The target was the ribonuclease P protein component from Xanthomonadales bacterium.

Target sequence: MPRDAGFPRIARITSAADYRQAFADGSRLSAARLSVRARLRVDSTDGARLGMAISKRNAKTAVLRNRIKRVLRDRFRHLRSQLPALDLVVQLRGPISMAQTPGLADEFTQLLARACRRLNLPYSEPALAATAADQSCKDAH

Starting nanobody, numbered sequentially: QVQLQESGGGLVQPGGSLRLSCAASGTTISNGIMGWYRQAPGKERELVASIFRNGDTNYAESVEGRFTISRDNVKNTLYLQMNSLKPEDTAMYYCRDFDRNSWGQGTQVTVSS

All structures and effects here were computed, so each outcome reflects a predicted interface rather than an assay.

The first mutant, S50G, changed a binder CDR2 serine that rested against target P122. The substitution was predicted to reduce affinity sharply, and the starting design remained the incumbent. No reliable binding pose emerged. Glycine may have left a gap beside the proline or made the binder's strand too flexible.

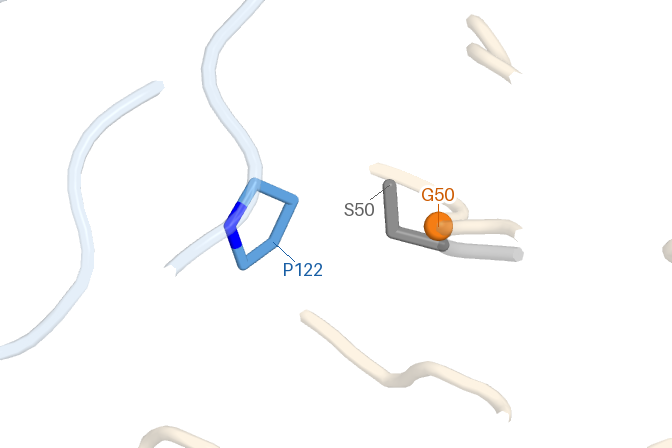
S50G beside target P122, with the old side chain in gray, the new one in orange and the target in blue. Here and below, any dashes link polar atoms that lie close in one sampled model; a bond that most other predictions lack is treated as absent in the text.

In I33M/D56K/F98Y, binder I33 of CDR1 had lain against target L83 and P84, and F98 of CDR3 against target P84, L121 and P122; binder D56 had no stable contact. The model ranked this mutant above the incumbent, and all three swaps were carried forward. M33 additionally reached target P122, K56 grazed target S124, and Y98 kept the same partners. Flexible methionine may fit this nonpolar patch more fully, although no swap was isolated.

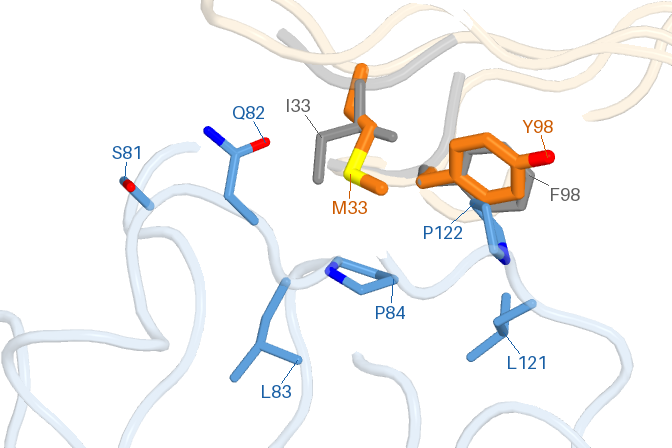
F98Y and I33M with target S81 to P84, L121 and P122.

Y98F/R100Y altered binder Y98, which sat on target P84, L121 and P122, and binder R100, which lay against target D43 and shared a backbone hydrogen bond with it. According to the structural model, binding increased, and this mutant became the incumbent. The restored F98 kept its packing and added a backbone hydrogen bond with target A85, while Y100 only skimmed the target loop from R41 to T45. The CDR3 may have settled more favorably, but either swap could have been responsible.

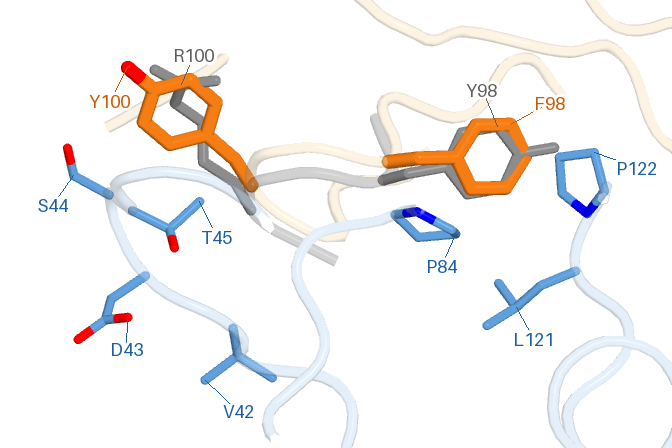
Y98F and R100Y with target V42 to T45, P84, L121 and P122.

R53Q/F98K/N101Y replaced binder R53, which hydrogen-bonded to the backbone of target S81 and L83, together with binder F98 on the P84/L121/P122 patch and binder N101, which touched target L40 and V42. The predicted outcome was a large loss of affinity. The model could not place the mutant with confidence. Shortening residue 53 and putting a charge on a nonpolar surface were both plausible causes.

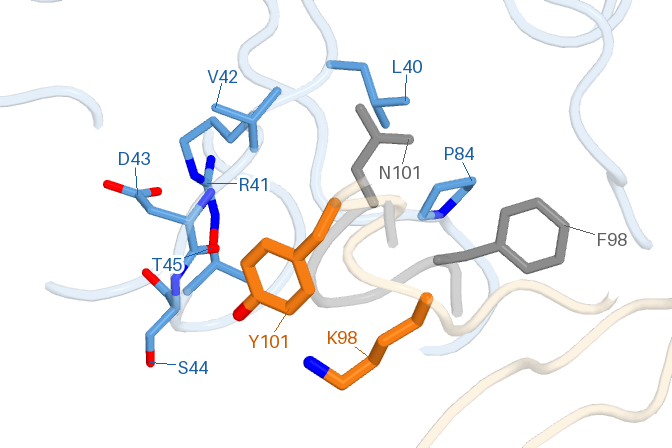
F98K and N101Y, laid onto the earlier design's pose, with target L40 to T45 and P84.

F52M/R53Y/D99N changed binder F52, which covered target Q82, P122, Y123 and S124, the backbone-binding R53, and binder D99, which just brushed target A85. The modelled complex appeared far less stable than the incumbent's. Its pose was uncertain, so new contacts could not be assigned. Losing both a broad aromatic face and arginine's hydrogen bond donors probably mattered more than altering the peripheral D99.

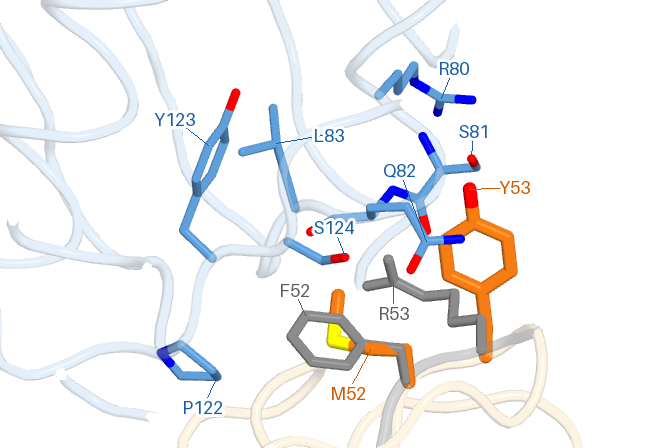
R53Y and F52M, laid onto the earlier design's pose, with target R80 to L83 and P122 to S124.

R53E/F98L/Y100R removed binder R53 from the backbone of target S81 and L83, F98 from the target's nonpolar patch, and Y100 from its loose contact with target R41 to T45. The model estimated that binding was greatly diminished. No dependable pose was found. Glutamate cannot donate hydrogen bonds to backbone carbonyls as arginine can, though the other swaps may also have contributed.

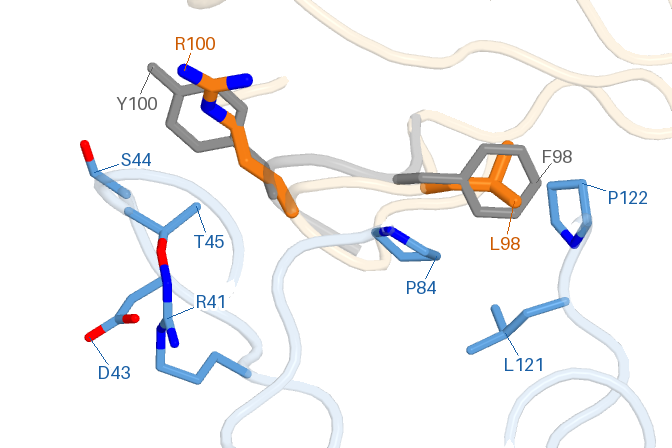
F98L and Y100R, laid onto the earlier design's pose, with target R41, D43 to T45, P84, L121 and P122.

R53L changed only the binder arginine that bonded to the backbone of target S81 and L83. This substitution was predicted to lower affinity severely. Again no convincing pose formed. Leucine offers neither the reach nor the polar tip, which suggested that this site needs both and that losing R53 could alone have explained the preceding three outcomes.

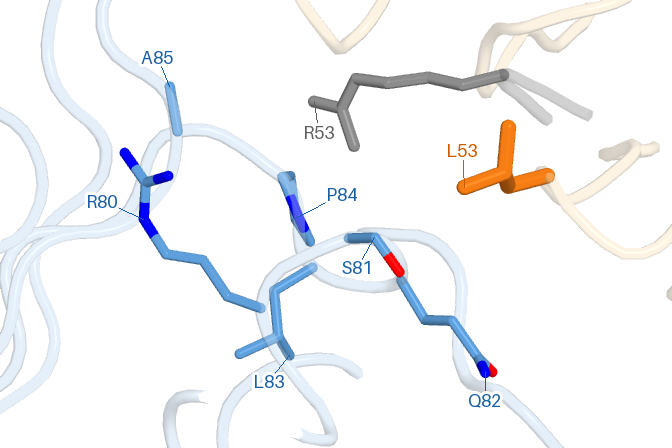
R53L with target R80 to A85.

G32P changed a binder CDR1 glycine that had no persistent target contact. The computed ranking put it above the incumbent, which it replaced. P32 made no lasting contact either, but binder R53 and N54 gained backbone hydrogen bonds with target Q82, and N54 also packed against it; binder N101 lost its contact with target V42. Proline restricts the backbone and may have stiffened CDR1 in a shape that helped seat the neighboring CDR2.

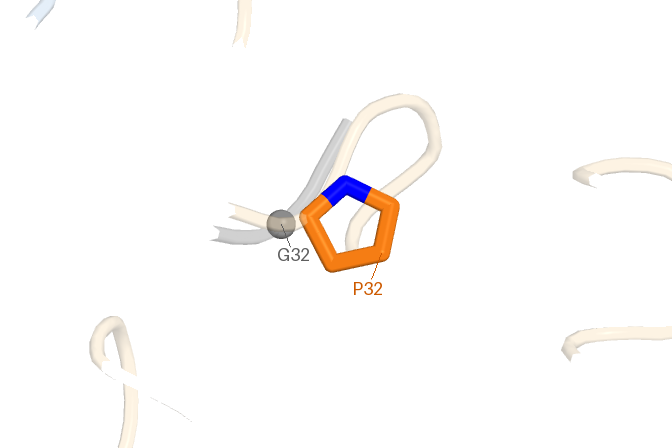
G32P, with no target residue close enough to be drawn.

Y100R reverted binder Y100, which in the new incumbent leaned on target T45. In the structural model, binding decreased. R100 lay against target D43 and hydrogen-bonded to the backbone of D43 and S44, but binder R53 and N54 lost their bonds with target Q82, and binder Y37 its packing on target N120. The local gains may have come at the cost of a poorer fit elsewhere.

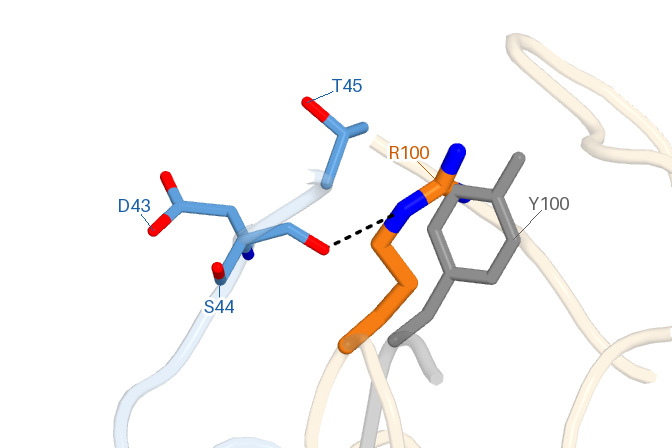
Y100R with target D43, S44 and T45.

N58D changed a binder CDR2 asparagine that hydrogen-bonded to the backbone of target Y123. The prediction was essentially no change in affinity, and the incumbent was kept. D58 lost the bond and only grazed Y123, suggesting that this interaction contributed little.

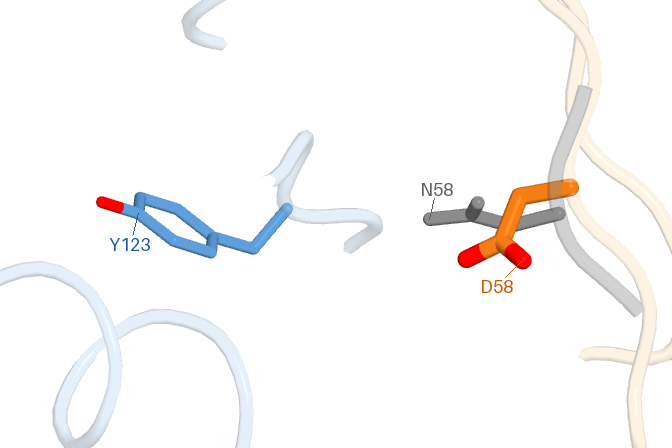
N58D with target Y123.

M33F/N58D/F98P combined that swap with changes to binder M33, which contacted target Q82, L83, P84 and P122, and binder F98, which packed beside it and shared a backbone bond with target A85. The predicted complex looked much less stable than the incumbent's. The pose could not be established. Since N58D alone was neutral, the other swaps were the likelier causes: a rigid ring at 33 may crowd the patch, and proline at 98 lacks both the aromatic surface and a backbone NH.

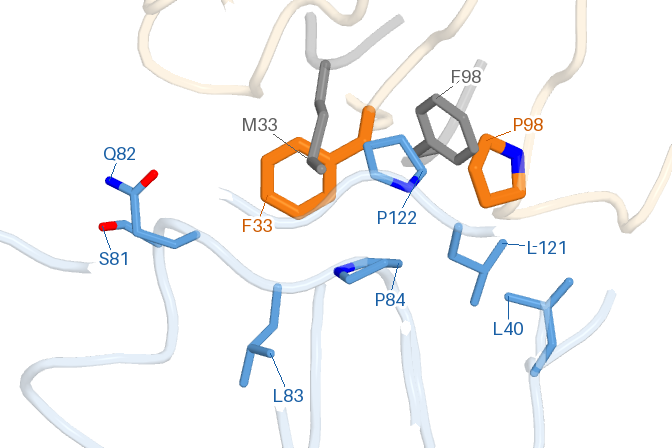
M33F and F98P with target L40, S81 to P84, L121 and P122.

N54S/N58R/F98L replaced binder N54, which engaged target Q82, N58, which bonded to target Y123, and F98, which covered target P84, L121 and P122. The model estimated weaker binding. S54 had no stable contact, R58 kept the Y123 bond, and L98 no longer reached L121. Binder L47 gained a backbone bond with target N120, while binder R53 and N101 lost bonds with target Q82 and A85, respectively. The smaller side chains at 54 and 98 probably filled their sites less well.

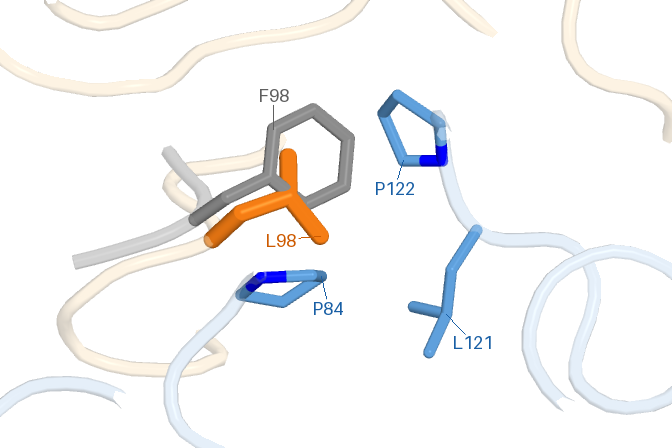
F98L with target P84, L121 and P122.

R53K/Y100Q changed binder R53, now bonded to target S81, Q82 and L83, and binder Y100, which rested on target T45. The substitutions were predicted to reduce affinity greatly. Q100 still touched T45, but K53 merely lay against S81 without the hydrogen bonds. Binder N54 also lost target Q82, and binder N101 its bond to target A85. Although Y100Q may have contributed, positive charge alone seemed a poor substitute for arginine's forked guanidinium group.

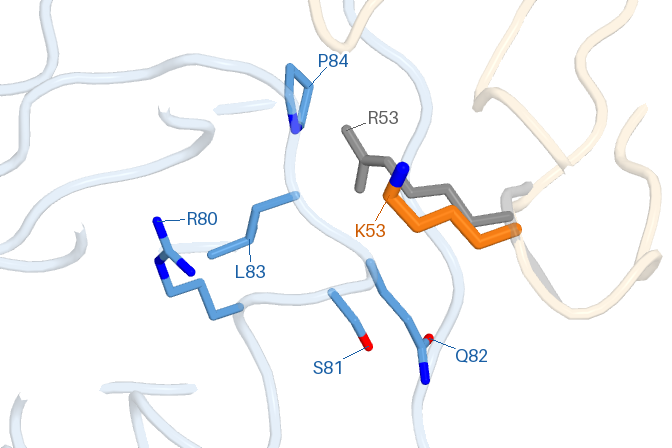
R53K with target R80 to P84.

Y100T exchanged the binder tyrosine on target T45 for a small polar residue. The model placed it below the incumbent. T100 only skimmed target R41 to S44 and no longer packed on T45. With the Y100R result, this suggested that an aromatic ring suited the position better than either a short or a charged side chain.

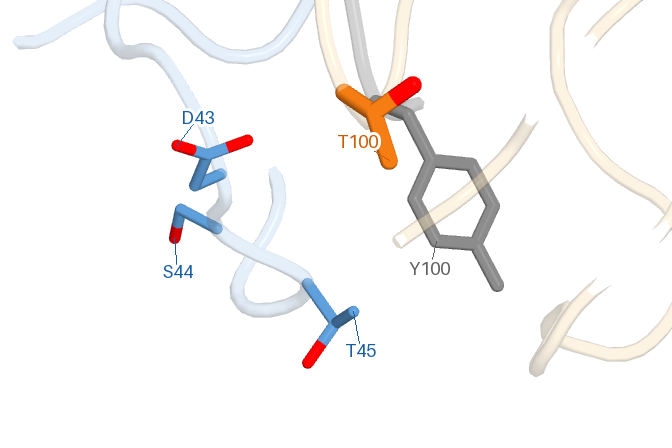
Y100T with target D43, S44 and T45.

M33H replaced the binder methionine that spanned target Q82, L83, P84 and P122. According to the model, binding fell steeply. H33 retained only P84 and P122, and binder R53 and N54 lost their interactions with target Q82. A rigid, polar ring probably fitted this largely nonpolar site worse than either methionine or the original isoleucine.

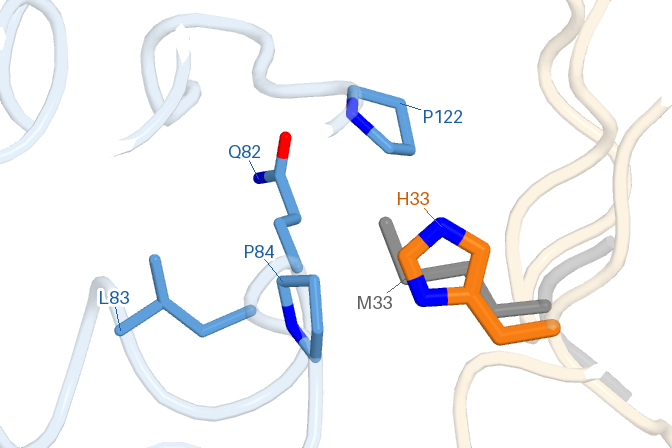
M33H with target Q82, L83, P84 and P122.

F52N/N54K altered binder F52, which lay across target Q82 and P122 to S124, and binder N54, which packed on and bonded to Q82. The predicted result was a loss of affinity. N52 only grazed Q82, K54 only grazed target S81, and binder R53 lost its backbone bond with Q82. Removing the aromatic cover over P122 was a likely cause, but the two swaps were not separated.

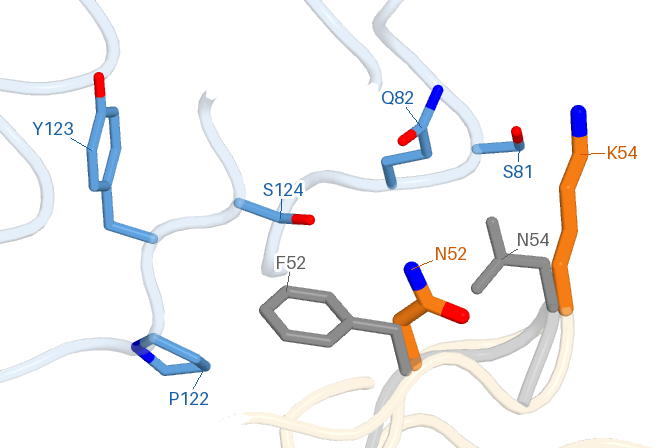
F52N and N54K with target S81, Q82 and P122 to S124.

The best design overall carried G32P/I33M/D56K/R100Y. It had a confidently modelled interface and was predicted to bind far better than the starting nanobody.

Final sequence: QVQLQESGGGLVQPGGSLRLSCAASGTTISNPMMGWYRQAPGKERELVASIFRNGKTNYAESVEGRFTISRDNVKNTLYLQMNSLKPEDTAMYYCRDFDYNSWGQGTQVTVSS

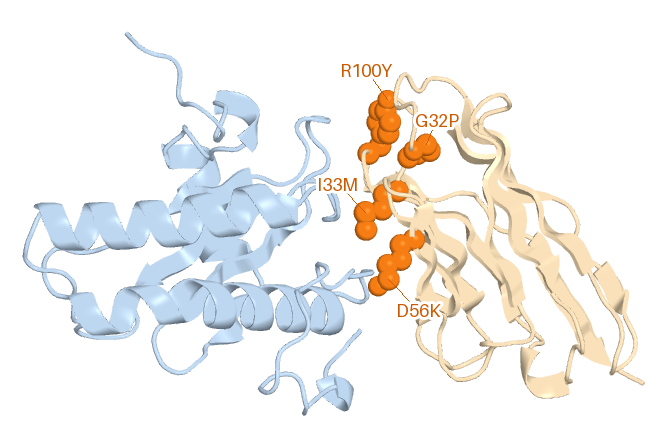
The final complex, with the target in pale blue, the binder in pale orange and the side chains that differ from the start as orange spheres.

The predictions favored a binder that covers the target's nonpolar L83/P84/L121/P122 patch while hydrogen-bonding to the adjacent S81 to L83 backbone. On the binder, this meant arginine at 53, flexible nonpolar methionine at 33, and serine at 50 against target P122. Phenylalanines at 52 and 98 and asparagine at 54 were also preferred, though that evidence came only from combined swaps. Proline at 32 appeared to help indirectly, and tyrosine at 100 suited the target loop near T45. Binder framework residues Y37, R45 and L47 contacted target N120 and P122 but were never varied, while position 58 tolerated aspartate. The predictions argued against replacing R53, even with lysine, and against glycine at 50, histidine at 33, arginine or threonine at 100, and non-aromatic side chains at 52 or 98.